Q: The target is a LytR/AlgR family response regulator transcription factor from Alteromonadales.

Target sequence: MREVELKTITLKGDNKNDEINAAPHHILFIKSSDNYCEITIQEGASTSRKLLRVSLSGLLKQLPEKTIILRCHRSYAVNLQNIQHYSGNAGGLQLSLHTIDIKIPVSRSYVKVIKDALSLIPKSC

Starting nanobody, numbered sequentially along the chain: QVQLQESGGGLVQAGGSLRLSCAASGSISSTDPMGWYRQAPGKQREFVAISYGWLLLYAGSVKGRFTISRDNAKNTVYLQMNSLEPEDTAVYYCNVLVDDNEYWGQGTQVTVSA

A: Every structure and binding effect described here is computed rather than measured.

Q: With the starting nanobody as the reference, what does Y to I at position 52, in CDR2, do?

A: It performs about the same in silico. Isoleucine still lies against the target's L70 and V113, but gives up tyrosine's contact with I114 and its hydrogen bond to the R71 backbone. New contacts from CDR1 and CDR3 may compensate. The reference stays.

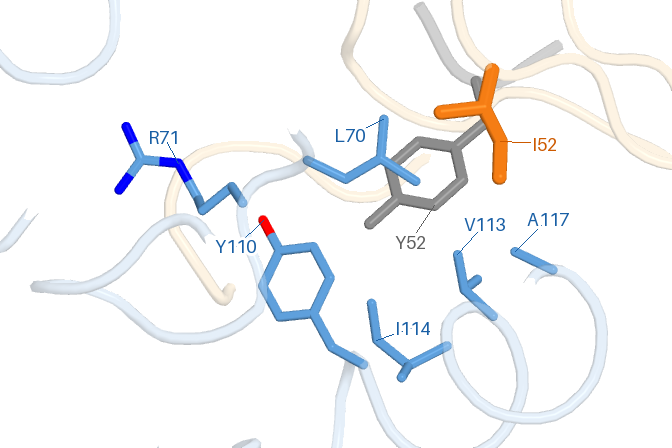
Y to I at position 52, with the old side chain gray, the new one orange and target residues, including L70, R71 and V113, blue. These views use one predicted model apiece and draw its polar contacts as dashes; some don't hold up in repeat predictions, and the text doesn't count them.

Q: And L to M at position 97, in CDR3?

A: This replacement is predicted to weaken binding. Leucine rests against the target's S109 and Y110, whereas the methionine candidate cannot be placed reliably. A long, flexible chain may suit this spot less than a compact, branched one.

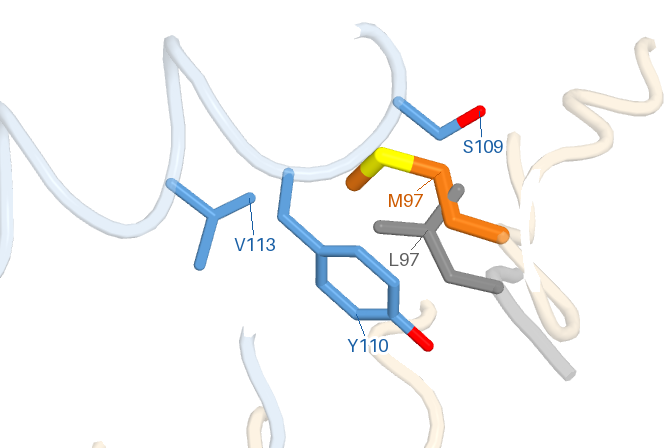
L to M at position 97, near the target's S109, Y110 and V113.

Q: What about S to D at position 29, in CDR1?

A: Predicted binding is essentially unchanged, so serine stays. It only grazes the target's K61, and aspartate only grazes K61 and S57. The added negative charge finds no salt bridge at this edge of the interface.

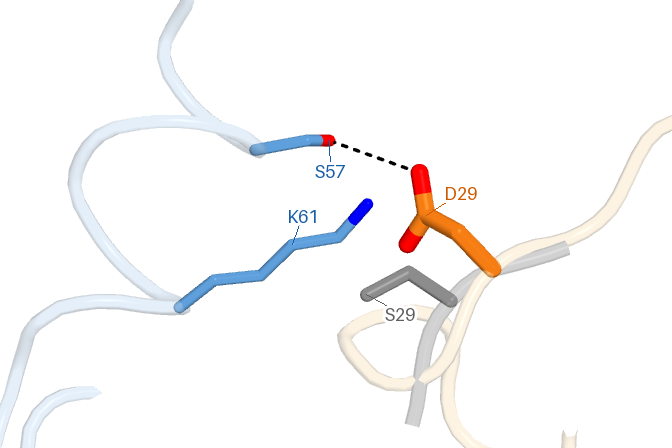
S to D at position 29, beside the target's S57 and K61.

Q: How does a candidate combining P to L at position 33, in CDR1, with D to K at position 100, in CDR3, fare?

A: It underperforms badly in silico and yields no dependable complex. In the reference, proline meets the target's Y110 and V113, while aspartate lies against R74 and hydrogen-bonds to S107 and S109. Lysine might be repelled by R74, but the effects of the two replacements cannot be separated.

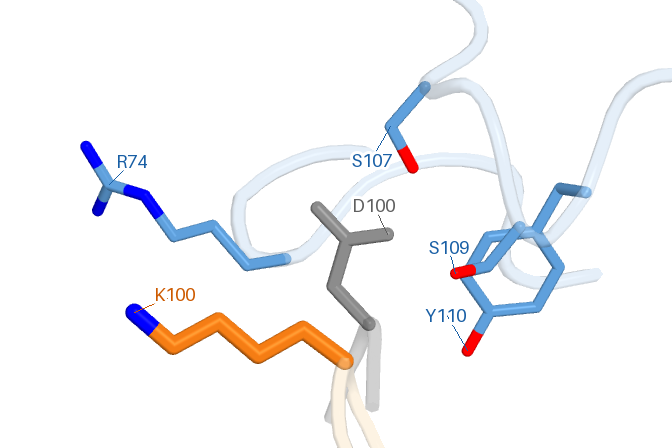
D to K at position 100, with the target's R74, S107, S109 and Y110.

Q: What happens with D to N at position 99, in CDR3?

A: It is predicted to strengthen binding greatly and becomes the reference. Aspartate only brushes the target's R74 and Y110, while asparagine hydrogen-bonds to R71. The binder's W54 also gains a bond to the target's K66 backbone, though some contacts elsewhere lapse. A neutral amide, able to both donate and accept hydrogen bonds, apparently fits better than an acid, even near arginines.

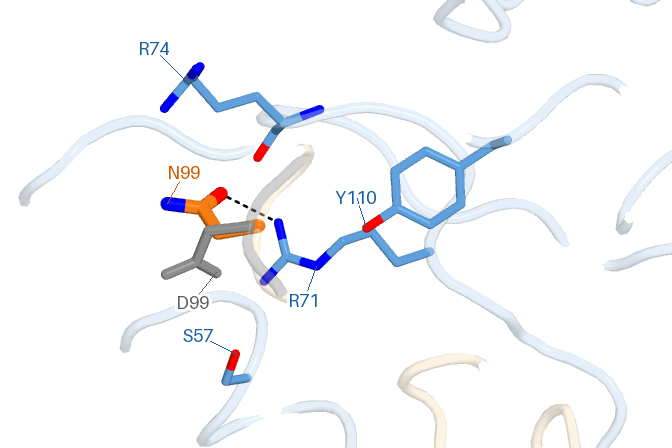
D to N at position 99, near the target's R71, R74 and Y110.

Q: What about Y to G at position 52 together with L to D at position 55, both in CDR2?

A: The pair is predicted to weaken binding severely, and no credible arrangement emerges. Tyrosine covers the target's L70, V113, I114 and A117, and leucine meets I68, A117 and I121. Removing a ring and putting a charge against this oily surface could each be costly.

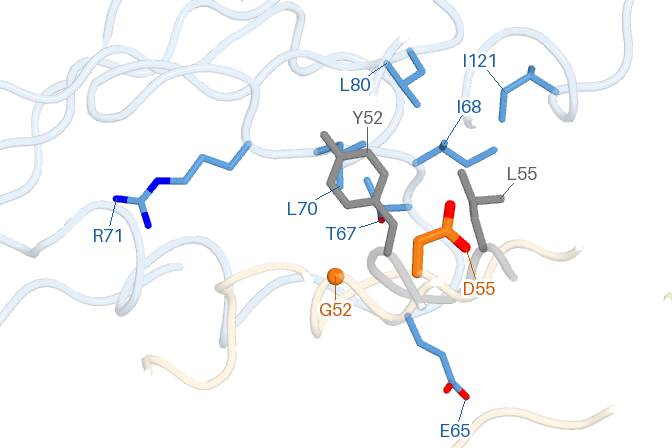
Y to G at position 52 and L to D at position 55, near the target's I68, L70, R71 and I121.

Q: And D to M at position 100?

A: The candidate underperforms by a wide margin in silico, with no reliable placement. Aspartate sits against the target's R74 and Y110 and hydrogen-bonds to S107 and S109. Methionine offers neither the charge nor comparable hydrogen bonding, which probably explains the loss.

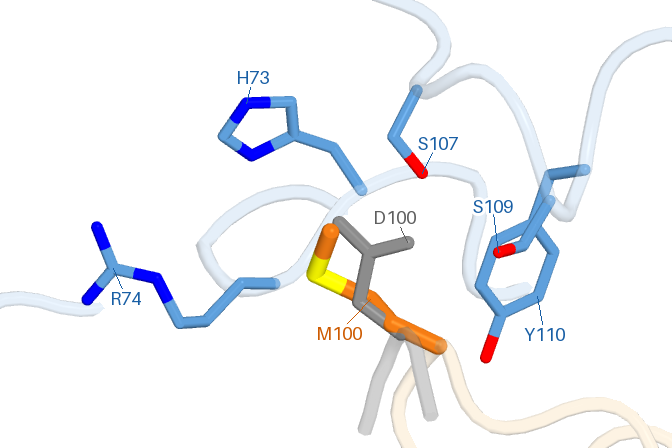
D to M at position 100, among the target's R74, S107, S109 and Y110.

Q: What does L to M at position 57, in CDR2, do?

A: It comes out level in silico, and leucine is retained. Both side chains touch the target's D116 and L120, with methionine trading V113 for A117. This stretch of helix seems to accept either hydrophobic shape.

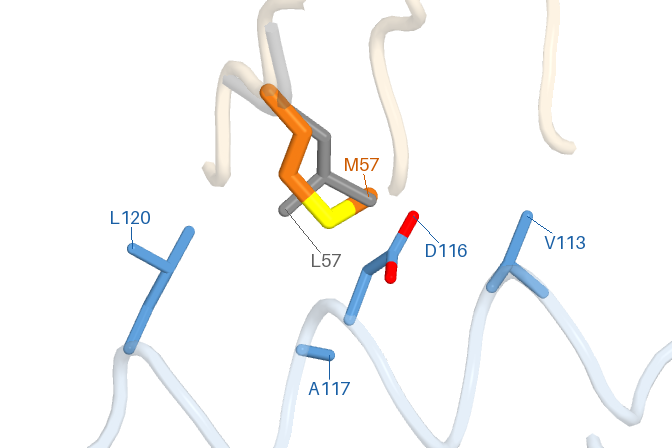
L to M at position 57, along the target's V113, D116, A117 and L120.

Q: How about D to E at position 100?

A: Binding is predicted to weaken. Glutamate keeps the charge and the hydrogen bond to the target's S107, and it also reaches H73 and the R74 backbone. However, it bonds to S109 only through its own backbone, and the binder's P33 loses touch with the target's Y110. The extra length may disturb the fit.

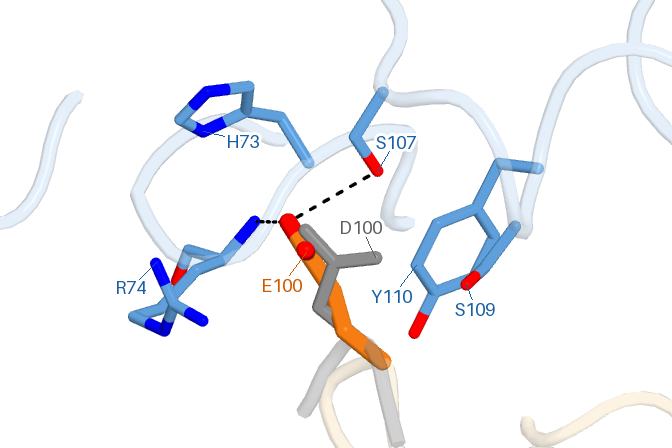
D to E at position 100, with the target's H73, R74, S107, S109 and Y110.

Q: And L to R at position 97?

A: It underperforms heavily in silico. Leucine's packing against the target's S109 and Y110 gives way to a complex too uncertain to interpret. Arginine is long and flexible like methionine, and its charge may be a further burden in a place suited to nonpolar packing.

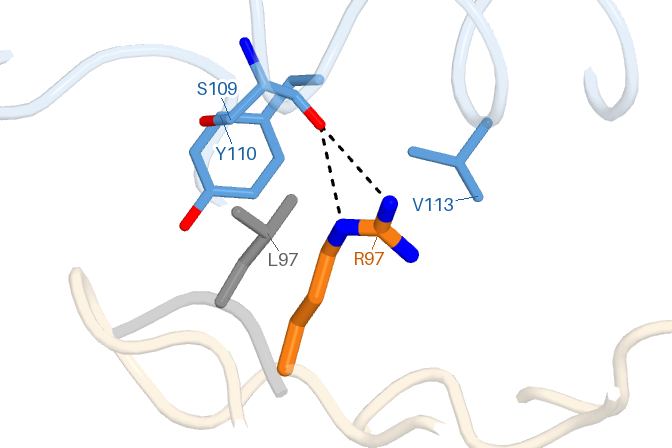
L to R at position 97, near the target's S109, Y110 and V113.

Q: What comes of L to V at position 55?

A: Weaker binding is predicted. Leucine spans the target's I68, A117 and I121, but valine reaches only A117, and the binder's neighboring W54 loses its bond to the target's K66 backbone. Valine seems too short to cover this patch.

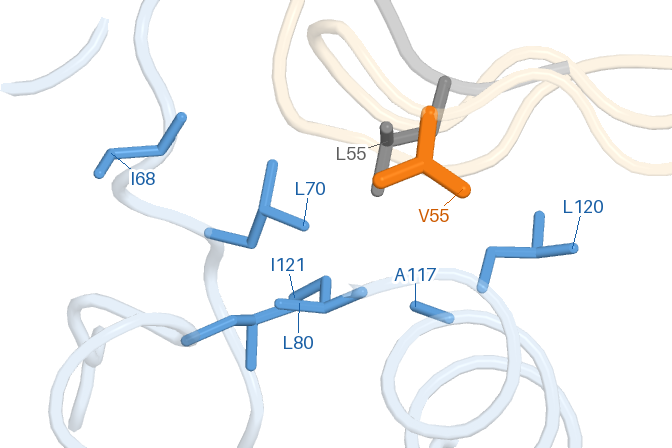
L to V at position 55, facing the target's I68, A117 and I121.

Q: What about D to Q at position 100?

A: This is predicted to weaken binding sharply, and the nanobody finds no trustworthy position. Glutamine could in principle replace aspartate's hydrogen bonds to the target's S107 and S109, but it is longer and uncharged. Since glutamate costs less, both charge and length appear to matter beside the target's R74.

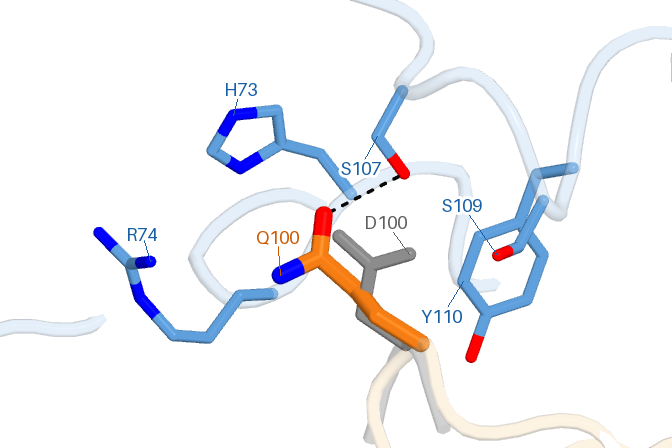
D to Q at position 100, among the target's R74, S107, S109 and Y110.

Q: How does Y to H at position 52 compare?

A: It greatly underperforms the reference in silico. Histidine keeps the hydrogen bond to the target's R71 backbone and still meets L70 and V113, but loses I114 and A117. The binder's P33 and I50 also come away from V113. Isoleucine was tolerated without that bond, albeit in an earlier reference, so hydrophobic bulk may matter more here.

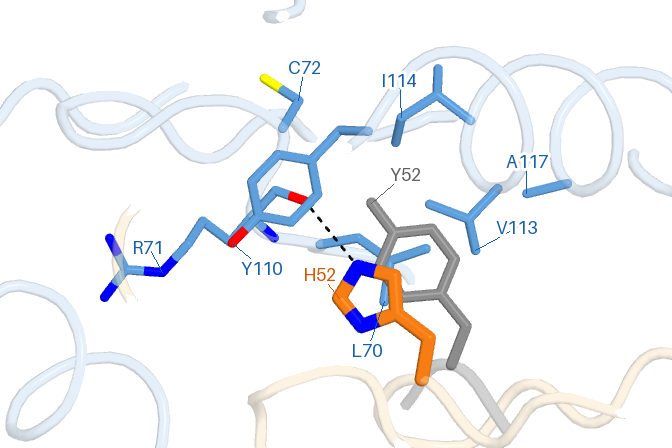
Y to H at position 52, near the target's L70, R71, V113, I114 and A117.

Q: What happens with P to W at position 33 plus N to D at position 101, in CDR3?

A: The candidate outperforms the reference in silico and takes its place. Tryptophan keeps proline's contacts with the target's Y110 and V113, adds L70 and hydrogen-bonds to the R71 backbone. Residue 101 stays peripheral, skimming the target's S109 instead of R74. The nanobody also shifts, and its D32 forms a salt bridge with the target's R71. The large ring is a plausible contributor, but neither replacement is tested alone.

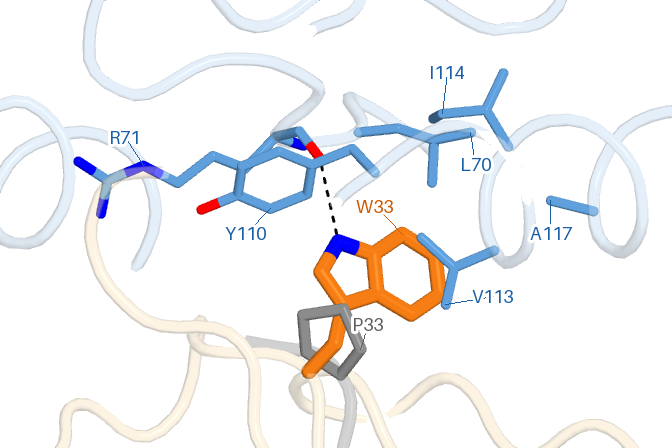
P to W at position 33, against the target's L70, R71, Y110 and V113.

Q: And W to Y at position 54, in CDR2?

A: A large weakening of binding is predicted. Tryptophan lies across the target's E65 and I68, while tyrosine touches only E65. The salt bridge from the binder's D32 to the target's R71 also disappears. The smaller ring may be unable to span this site.

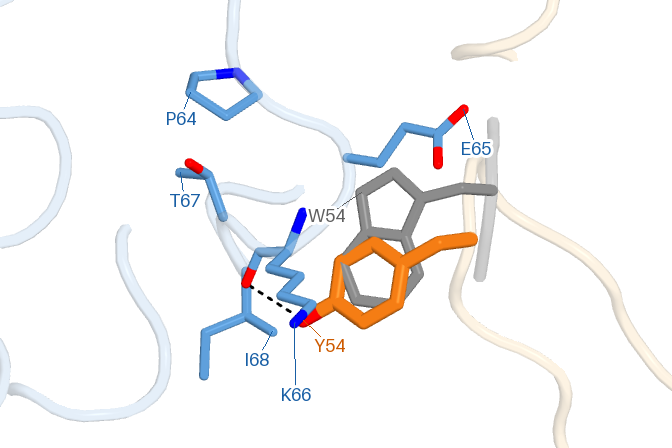
W to Y at position 54, beside the target's E65, K66 and I68.

Q: What about W to F at the same position?

A: It also underperforms severely in silico. Phenylalanine keeps the target's E65 but misses I68, and the same salt bridge goes. With or without a hydroxyl, a single ring appears to lack the reach.

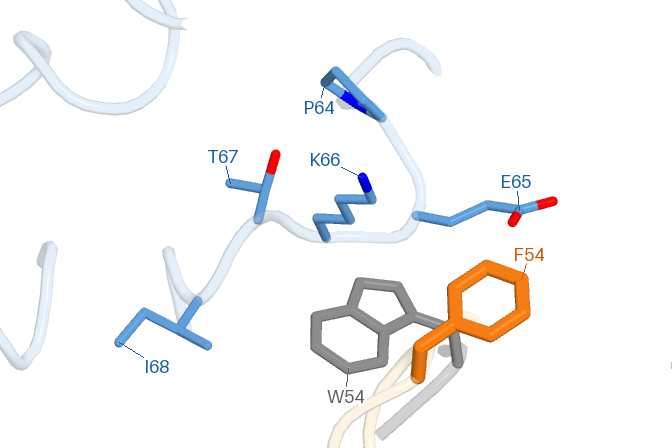
W to F at position 54, beside the target's E65, K66 and I68.

Q: What does W to Y at position 33 do?

A: It is predicted to weaken binding substantially. The local contacts do not explain this, since tyrosine also meets the target's L70, Y110 and V113 and bonds to the R71 backbone. Elsewhere, the binder's D32 loses its salt bridge, and its L55 and L57 leave the target's I121. Tryptophan's bulk may help set the angle of the whole nanobody.

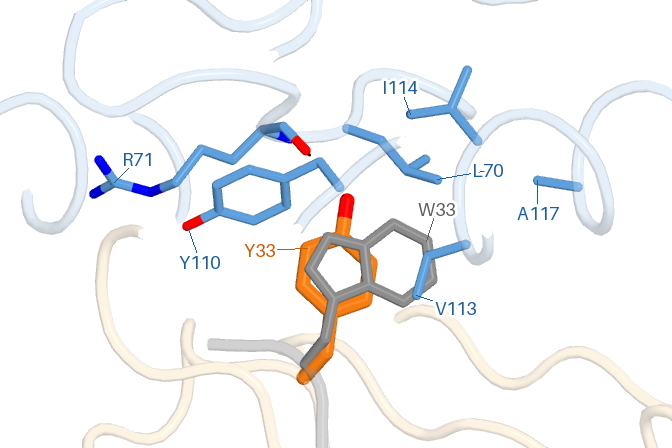
W to Y at position 33, against the target's L70, R71, Y110 and V113.

Q: And L to I at position 97?

A: This candidate outperforms in silico and becomes the reference. Both side chains touch the target's S109, Y110 and V113, and the binder's N99 gains contact with the target's R74. With so little change, the cause is uncertain. Isoleucine branches closer to the backbone and may steady CDR3, consistent with the poor results for flexible methionine and arginine.

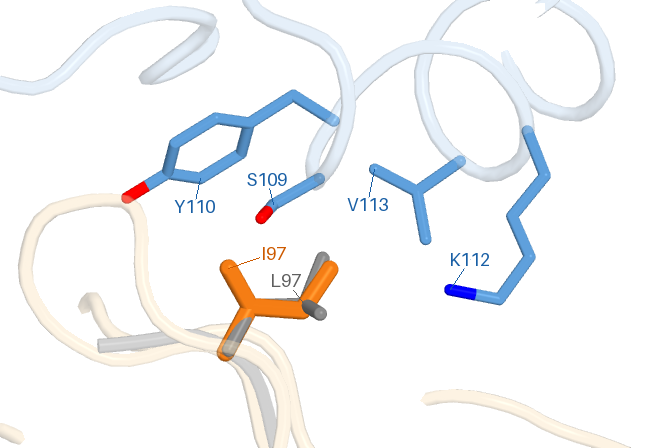
L to I at position 97, against the target's S109, Y110 and V113.

Q: How does E to W at position 102, in CDR3, fare?

A: Binding is predicted to weaken greatly. Glutamate forms a salt bridge with the target's K112. Tryptophan instead lies against S109, K112 and V113 and bonds to the S109 backbone, while the binder's L55 and L57 lose the target's I121. The added surface apparently cannot make up for the lost charge pair and altered CDR2 packing.

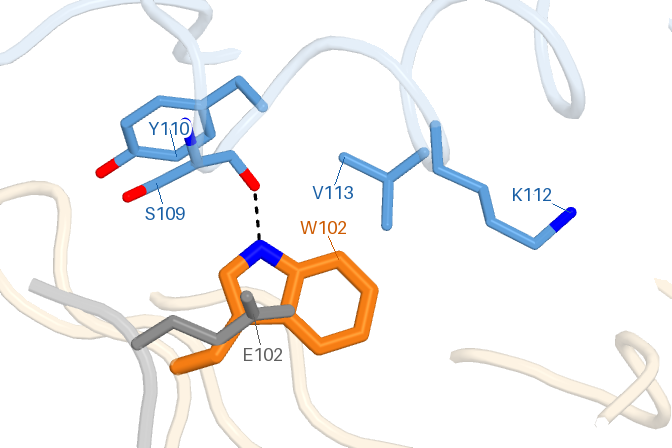
E to W at position 102, near the target's S109, K112 and V113.

Q: Which design is best overall?

A: The one carrying P to W at position 33, L to I at position 97, D to N at position 99 and N to D at position 101. It far outperforms the starting nanobody in silico, and its interface is predicted with confidence.

Final sequence: QVQLQESGGGLVQAGGSLRLSCAASGSISSTDWMGWYRQAPGKQREFVAISYGWLLLYAGSVKGRFTISRDNAKNTVYLQMNSLEPEDTAVYYCNVIVNDDEYWGQGTQVTVSA

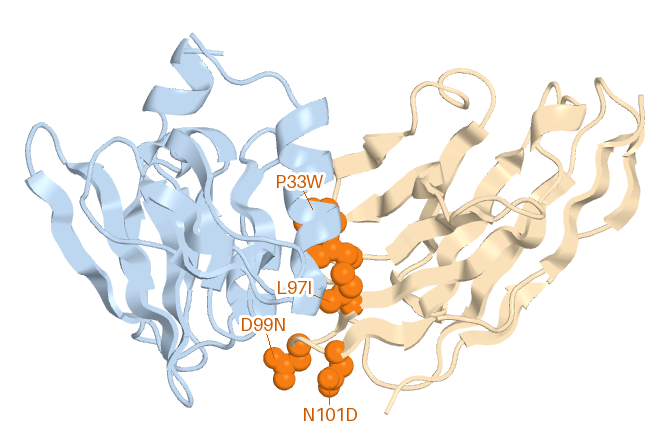
The final complex, with the target pale blue, the binder pale orange and side chains that differ from the start as orange spheres.

Q: What does this target want from a binder?

A: The predictions favor broad hydrophobic coverage bordered by well-fitted polar groups. On the binder, they favor tryptophan at 33 over the target's L70, Y110 and V113, a bulky, largely nonpolar residue such as tyrosine at 52 beside L70, and tryptophan at 54 reaching I68. Leucine at 55 and leucine or methionine at 57 suit the surface around the target's A117, L120 and I121, while compact, branched isoleucine at 97 suits S109, Y110 and V113.

Among the polar positions, they favor neutral asparagine at 99 for the target's R71, short, acidic aspartate at 100 beside R74 and S107, and glutamate at 102 opposite K112.

They argue against smaller rings at 33 or 54, histidine at 52, a shorter chain at 55, long flexible chains at 97, lengthening or neutralizing the aspartate at 100, and trading the salt bridge at 102 for bulk.